The target is a peptidyl-prolyl cis-trans isomerase from a Gammaproteobacteria bacterium, possibly one domain of it.

Target sequence: MLAIGPNTEITMHFSLALATGEVIDSTINAKPGTFNFGDETLPETFEKLLVGLKAGDRRSYLVNGDKGFGPRRDENIQRFKAEKLRPMADEPLANGLTILFEDASGQYISGVISNLPEGDVADDYLVTVDFNHPLAGRDLHFSVEIIDVKAVAQTVSIQ

Starting design, an 89-residue helical minibinder: DTLREILKGFFRAFRLIPKAYEKAKEDDDEEEEILLKLLFKFLVEQTDQFLDDLYDEFKSEDNKESRRKYFRIRQILKGQRYRFRESMR

Predicted starting complex, target first:
């Protein structure tokens, strides 16, 4: 049986839960996920846990909050002029509003407005947007069941 | 685009339903509390159905870029649902 590593396609079930037991996401009783090793589907810290696993393997991991989605970081909190955010929002700016940004590769990045004062703000007011993942800094249980591992063509982007 | 607009709709519902629920609790409006819990349960189900449909769409394209985009969207959507579900208890 082929082991997970470079140049493999992985099909697996997973479950992601808080250390307290609350399930955040799970493919159990649903469709499994299929992705290529190294394609950035999983954060690197989660992907590294899969290396060497084979079809039929089951594993559970406790992932520290500074590893999974990483710690909360101040550089992930950025400021934008209100006038730039308003067209993206389709509603008045408010705390808790999620704004979708797009990176150079066309992938979505989400940020959430925070620390916005009450009332209207001027167009040039610098609005705080927090890009930290909601689970950043949280200890997580990550469980996997490997269903299939297939060889794929060599990729050129392995670091 | 259509995908962006759908996601915005989910984000709006994730934020506003729990906010209305907290207001109903403060007002001791038991009927509204029950309705908002049912509405949030429906929202959770709609999120899961949307992701299932999206998975089938991206799987039919059968390339790693589409698979990666699907899982990125899944992570974002489940993360935002978690952020606001916690406030519903």

The binder's first helix lies along the target's Gly96–Glu102 strand and against Tyr108, with basic side chains reaching the acids nearby. Its third helix crosses Tyr108 and extends to target Ile24 and Leu135, while the second touches around target Lys31. All structures and binding effects here come from computation rather than measurement.

## Mutant 1

The swaps are Phe11→Met, Asp52→Asn and Lys78→Tyr. Phe11 rests on target Thr98 and Leu100, Asp52 grazes Lys31, and Lys78 pairs with Asp25.

Under these swaps, interaction with the target is predicted to be disfavoured. Met11 keeps the same partners and Asn52 stays peripheral, but Tyr78 meets target Asp25 without a charge. The lost salt bridge may contribute. The starting design remains the current lead.

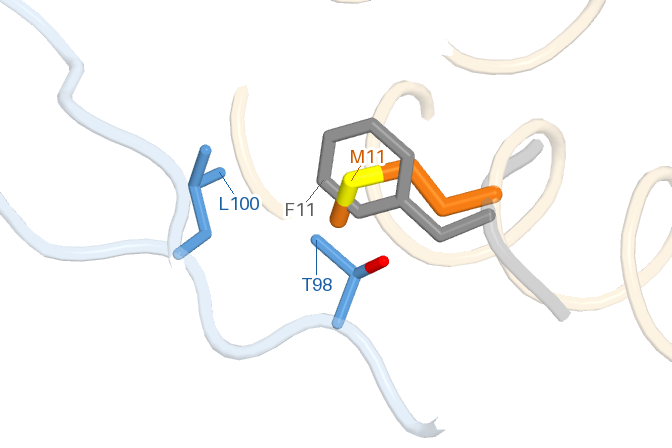
Phe11→Met beside target Thr98 and Leu100, with the old side chain gray, the new one orange and target residues blue. Dashes in these pictures mark polar contacts in a single prediction; the text follows the consensus of the predictions, so the two can differ.

## Mutant 2

Here we have Lys8→Val, Phe11→Tyr and Arg83→Leu. Lys8 bonds to target Asp90 and the Met88 backbone, Phe11 covers Thr98 and Leu100, and Arg83 lies on Val112 and Pro134.

Should these be adopted, the target is expected to be held more weakly. Val8 loses its polar links, Tyr11 leaves target Leu100, and Leu83 leaves Val112. Any of these losses could matter, and none of the swaps is kept.

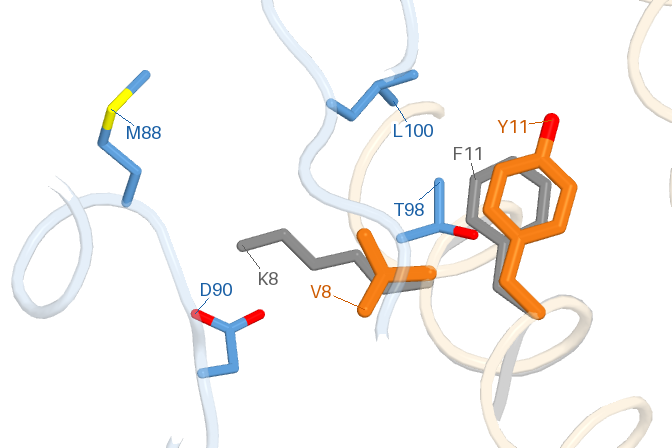
Phe11→Tyr and Lys8→Val with target Met88, Asp90, Thr98 and Leu100.

## Mutant 3

This one combines Leu3→Ile, Arg4→Phe and Arg15→Tyr. Leu3 touches target Tyr108, Arg4 engages Leu100 and Glu102, and Arg15 pairs with Glu91 beside Gly96 and Leu97.

In this mutant, predicted recognition improves, and it becomes the current lead. Ile3 stays on target Tyr108, Phe4 settles against Leu100, Phe101 and Tyr108, and Tyr15 covers Ala94, Gly96 and Leu97. Burying these largely nonpolar patches plausibly outweighs the surrendered salt bridges, though the credit cannot be divided.

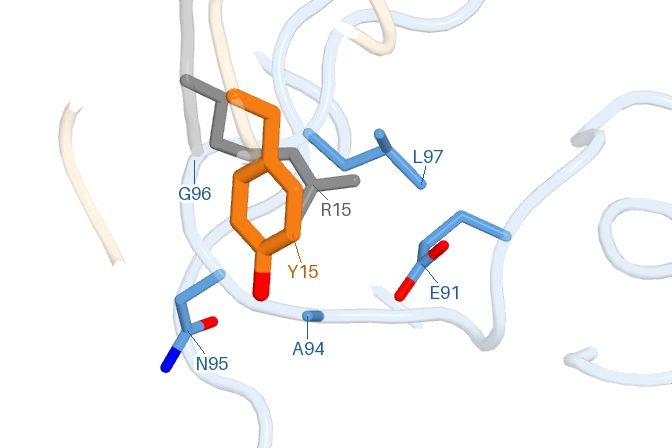
Arg15→Tyr near target Glu91, Ala94, Gly96 and Leu97.

## Mutant 4

Next come Glu5→Asp, Lys64→Leu and Arg68→Met. Glu5 sits near the like-charged target Asp90, Lys64 lies on Asp39, and Arg68 pairs with Glu40.

Modelled interaction is strongly disfavoured, so the current lead stands. Asp5 has no stable partner, Leu64 shifts to target Asn36, and Met68 meets Asp39. Removing positive charge beside an acidic loop probably hurts.

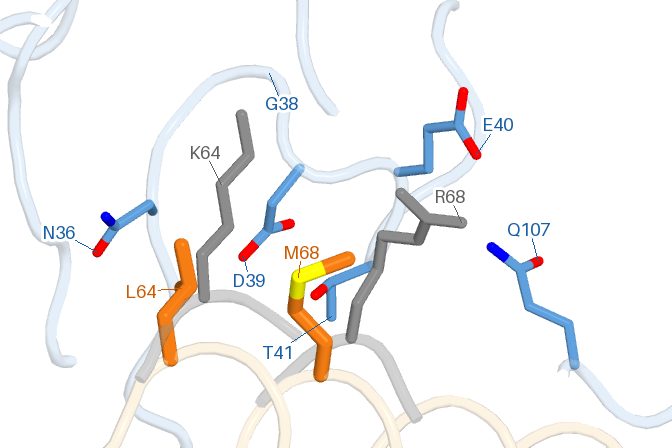
Arg68→Met and Lys64→Leu with target Asn36, Asp39 and Glu40.

## Mutant 5

The swaps are Phe4→His, Asp52→Gln and Arg68→Gly. Phe4 contacts target Leu100, Phe101 and Tyr108, Asp52 brushes Lys31, and Arg68 pairs with Glu40.

Were these adopted, the predicted hold would be much weaker, and they are dropped. The more polar His4 misses target Phe101, while Gln52 and Gly68 make no lasting contact. Glycine may also destabilize the third helix.

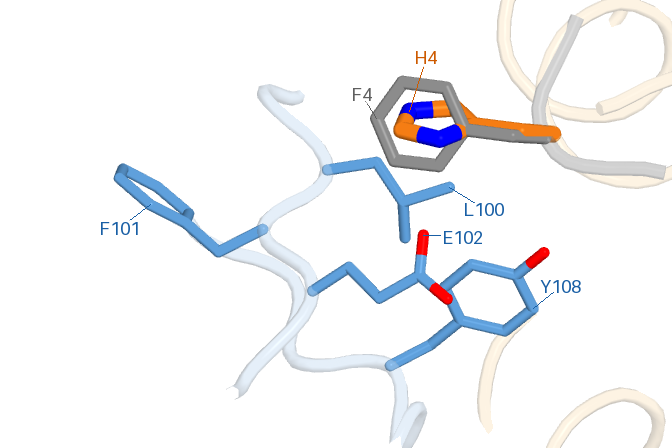
Phe4→His with target Leu100, Phe101 and Tyr108.

## Mutant 6

Phe4→Lys comes with Lys64→Asp and Arg83→His. Phe4 occupies the target's Leu100 patch and Lys64 touches Asp39. In the current lead, Arg83 hydrogen-bonds to target Thr98 and the Gly96 backbone while lying on Val112 and Pro134.

Computed recognition is far poorer than in the current lead, which stays. Lys4 trades its packing for a salt bridge to target Glu102, Asp64 bonds to Asn36, and His83 retains only Pro134. The new polar links apparently cannot repay the losses.

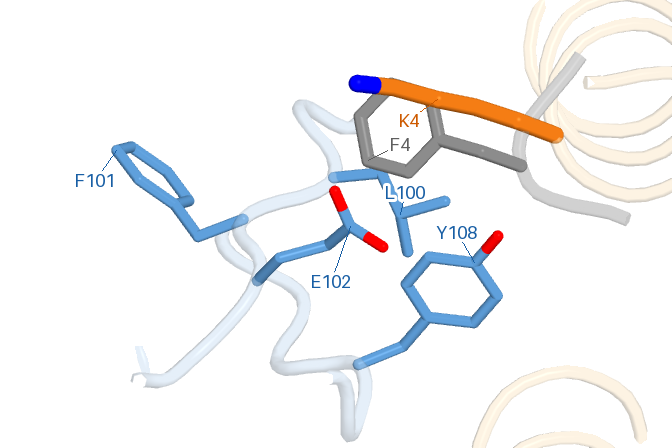
Phe4→Lys with target Leu100, Phe101, Glu102 and Tyr108.

## Mutant 7

This pair is Arg67→Gln and Arg83→Tyr. Arg67 engages target Glu9, Thr34 and Asn36, while Arg83 spans Gly96, Thr98, Val112 and Pro134.

Under these swaps, interaction is predicted to suffer badly, and neither is retained. Gln67 merely skims target Thr34 and Phe35, and Tyr83 keeps only Pro134. Neither seems to reproduce arginine's long, hydrogen-bonding reach.

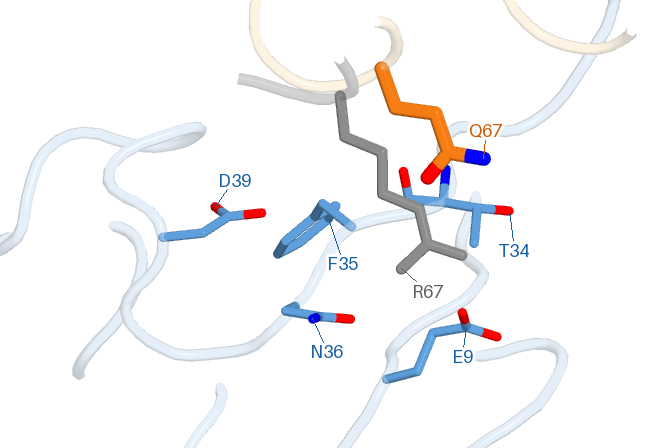
Arg67→Gln with target Glu9, Thr34, Phe35 and Asn36.

## Mutant 8

Here the swaps are Phe4→Val and Lys78→Arg. Phe4 sits against target Leu100, Phe101 and Tyr108, and Lys78 pairs with Asp25.

With these in place, the modelled grip is weaker, leaving the current lead unchanged. Arg78 preserves the salt bridge, but Val4 falls short of target Phe101, and neighbouring binder residues Leu7 and Lys8 lose contacts. Position 4 seems to need size as well as hydrophobicity.

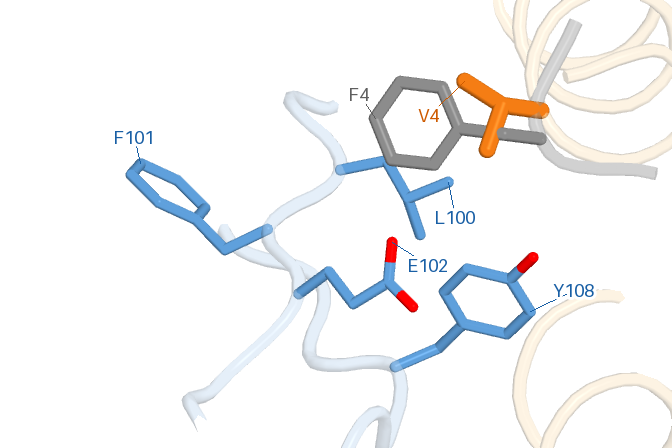
Phe4→Val with target Leu100, Phe101 and Tyr108.

## Mutant 9

Asp1→Glu is paired with Arg72→Gln. Asp1 hydrogen-bonds to target Tyr108 close to the like-charged Glu102, and Arg72 grazes Gln107 and Tyr108.

Predicted recognition falls below that of the current lead, so both are set aside. Glu1 loses its hold, while Gln72 gains contact with target Gln107 and a bond to the Tyr108 backbone. These mixed changes do not clearly explain the result.

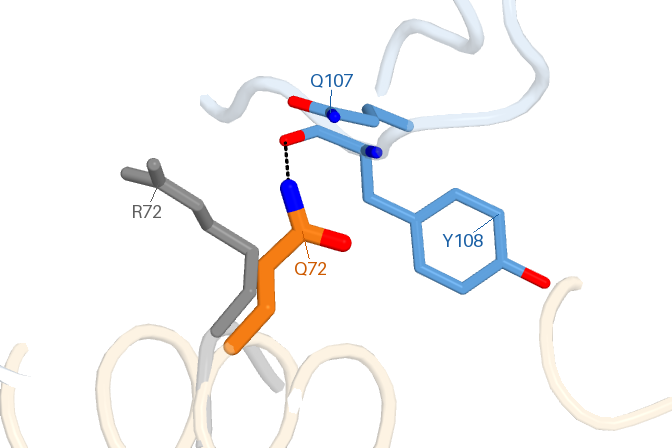
Arg72→Gln with target Gln107 and Tyr108.

## Mutant 10

The swaps are Arg12→Leu, Tyr55→Phe and Asp56→Leu. Arg12 lies on target Asp90 and pairs with Glu91, Tyr55 touches Lys31 and bonds to the Pro32 backbone, and Asp56 pairs with Lys31.

Interaction is computed to be disfavoured, and the current lead holds. Leu12, Phe55 and Leu56 rest on target Glu91, Gly33 and Lys31 respectively, without the polar bonds. Leucine is probably a poor partner for these charged groups.

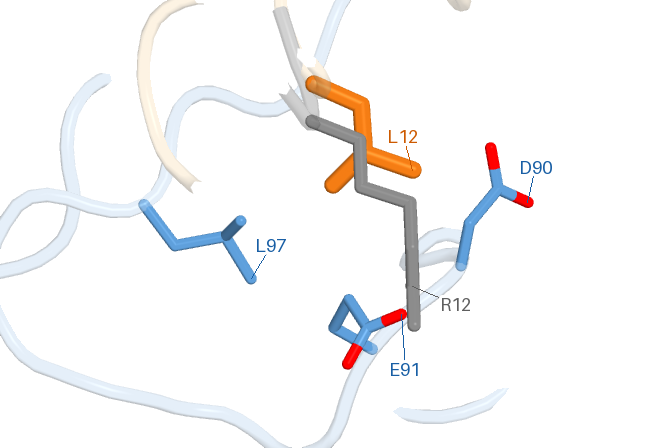
Arg12→Leu with target Asp90, Glu91 and Leu97.

## Mutant 11

Now we have Tyr15→Phe and Gln75→Asp. Tyr15 covers target Ala94, Gly96 and Leu97, and Gln75 bonds to the Thr41 backbone.

Should these be adopted, the target is expected to be held more tightly, and this becomes the current lead. Phe15 adds target Glu91 to its contacts, Asp75 hydrogen-bonds to His133, and binder Arg74 takes over the Thr41 backbone. Either swap could drive the gain, which comes even though binder Tyr55 and Asp56 release the target.

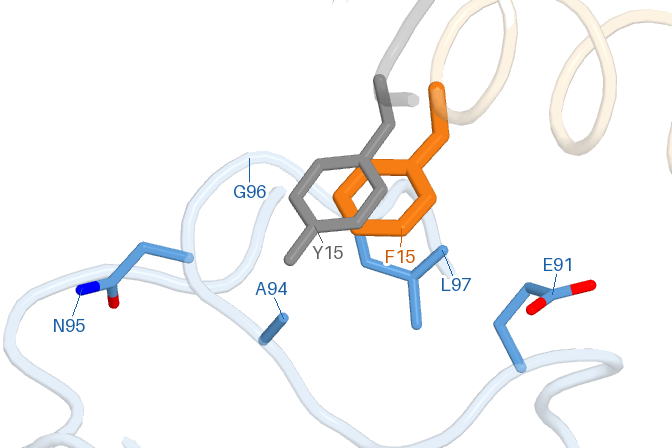
Tyr15→Phe near target Glu91, Ala94, Gly96 and Leu97.

## Mutant 12

This mutant carries Ile76→Asn and Arg89→Lys. Ile76 nestles against target Tyr108 and Ile109, while the terminal Arg89 brushes Glu22.

Modelled recognition is much poorer, and the pair is discarded. Asn76 bonds to target Ser110 and the Tyr108 backbone, and Lys89 has no stable partner. Hydrogen bonds here probably fail to replace hydrophobic packing.

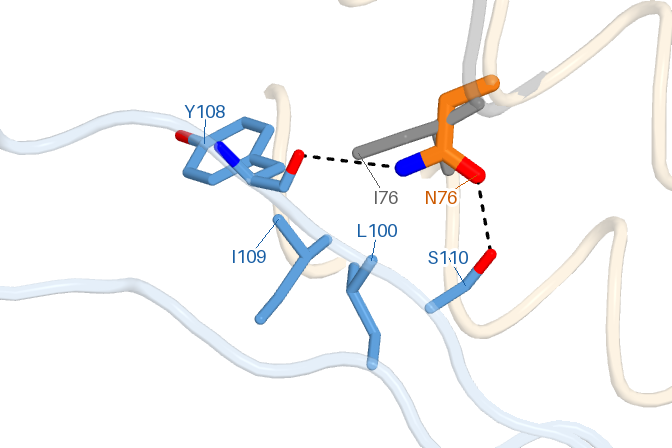
Ile76→Asn with target Tyr108, Ile109 and Ser110.

## Mutant 13

The swaps are Lys78→His and Tyr82→Val. Lys78 pairs with target Asp25, and Tyr82 covers Leu18, Ile24 and Leu135 while bonding to Arg138.

Under these swaps, predicted interaction is heavily disfavoured, so the current lead stays. His78 touches target Asp25 without a salt bridge, and Val82 loses Leu18 and Arg138. Valine likely underfills a site suited to both tyrosine's ring and its hydroxyl.

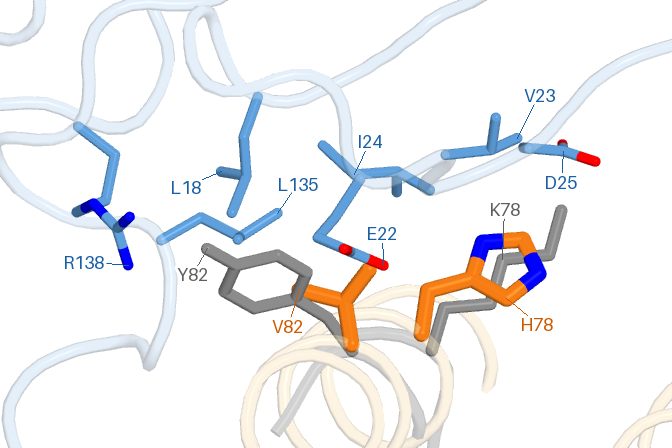
Tyr82→Val and Lys78→His with target Leu18, Ile24, Asp25, Leu135 and Arg138.

## Mutant 14

Here are Lys59→Phe, Phe71→Trp and Arg89→Lys. Lys59 has no regular partner, Phe71 lies on target Glu40 and Thr41, and Arg89 skims Glu22.

With these swaps, the target is predicted to be held about equally tightly, and the current lead is kept. Phe59 reaches target Thr34, Trp71 contacts Phe14, Gly33 and Thr41 and bonds to the Thr34 backbone, and Lys89 stays free. Losses at binder Phe15, Arg74 and Arg83 may offset the gains. Lys89 looks tolerable, which points to Asn76 as the main problem in mutant 12.

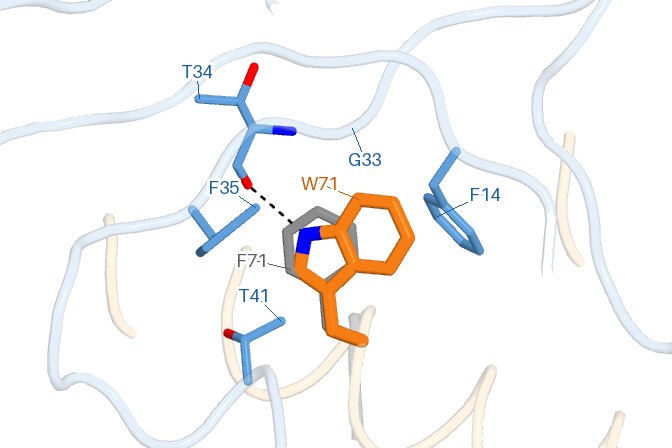
Phe71→Trp with target Phe14, Gly33, Thr34 and Thr41, the old binder laid onto the new pose.

## Mutant 15

This combines Arg12→Gly, Arg83→Lys and Glu86→Leu. Arg12 pairs with target Glu91, Arg83 bonds to Gly96 and Thr98, and Glu86 sits near the like-charged Glu22.

Computed recognition drops sharply, and nothing is carried forward. Leu86 finds target Leu18 and Ile24, but Gly12 loses its salt bridge and Lys83 loses Thr98. Those losses, perhaps with a glycine-loosened helix, seem to outweigh the added packing.

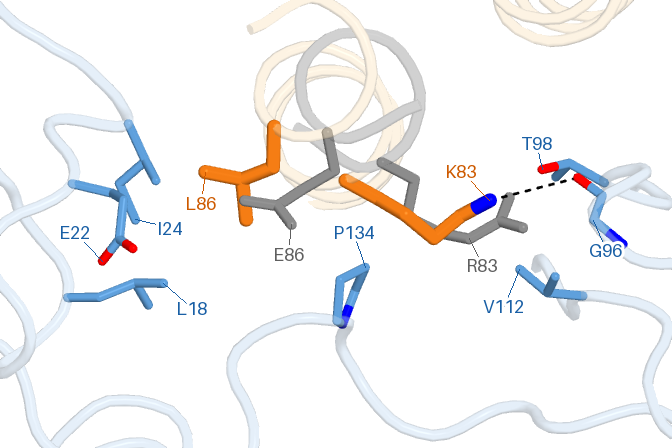
Arg83→Lys and Glu86→Leu with target Leu18, Ile24, Gly96 and Thr98.

## Mutant 16

The swaps are Arg72→Gln, Ile73→Met and Arg85→Lys. Arg72 now bonds to the target's Tyr108 backbone, Ile73 rests on that residue, and Arg85 grazes Ile24.

Interaction is predicted to be strongly disfavoured, so the current lead stands. Gln72 keeps the bond and adds target Gln107, Met73 stays on Tyr108, and Lys85 skims Val23. These local contacts do not explain the drop, though binder Phe4, Asp75 and Arg83 each lose a partner.

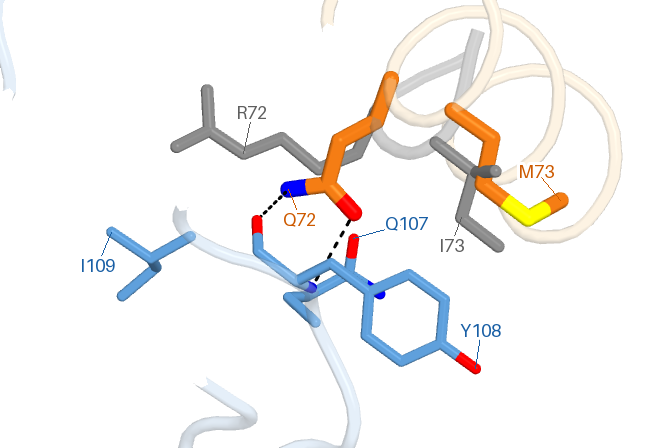
Arg72→Gln and Ile73→Met with target Gln107, Tyr108 and Ile109.

## What the target wants

The best design is mutant 11, carrying Leu3→Ile, Arg4→Phe, Arg15→Phe and Gln75→Asp. It is predicted to bind far better than the start, with a confidently modelled interface.

Final sequence: DTIFEILKGFFRAFFLIPKAYEKAKEDDDEEEEILLKLLFKFLVEQTDQFLDDLYDEFKSEDNKESRRKYFRIRDILKGQRYRFRESMR

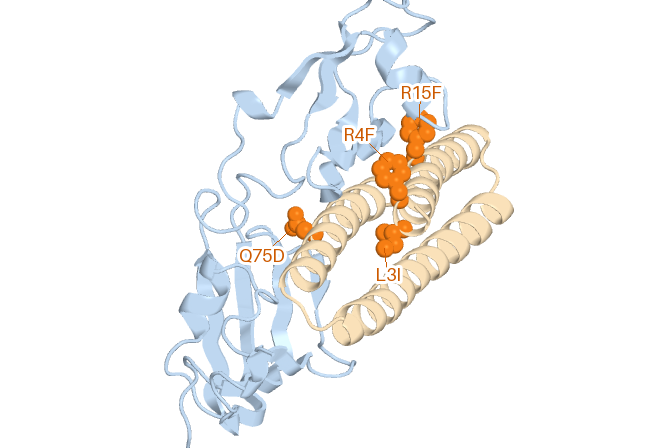
The final complex, with the target pale blue, the binder pale orange and side chains that differ from the start as orange spheres.

Since the swaps came in groups, preferences at single positions are inferences. The predictions favour a hydrophobic face on the binder's first helix, with Phe4, Leu7 and Phe11 around target Leu100 and Phe15 over Gly96 and Leu97. Binder Ile3, Ile73 and Ile76 supply nonpolar packing on target Tyr108, and Tyr82 covers the Leu18, Ile24 and Leu135 patch.

Around this core, they favour basic residues at binder positions 8, 12 and 78, facing target Asp90, Glu91 and Asp25, and accommodate Asp75 beside His133. Position 83 appears to want arginine specifically, since every mutant replacing it fares worse.

The models argue against small or polar residues at binder positions 4 and 76, shrinking Tyr82, putting glycine in the helices, and stripping positive charge from positions 64, 67 and 68, although those three make no steady contact in the final model.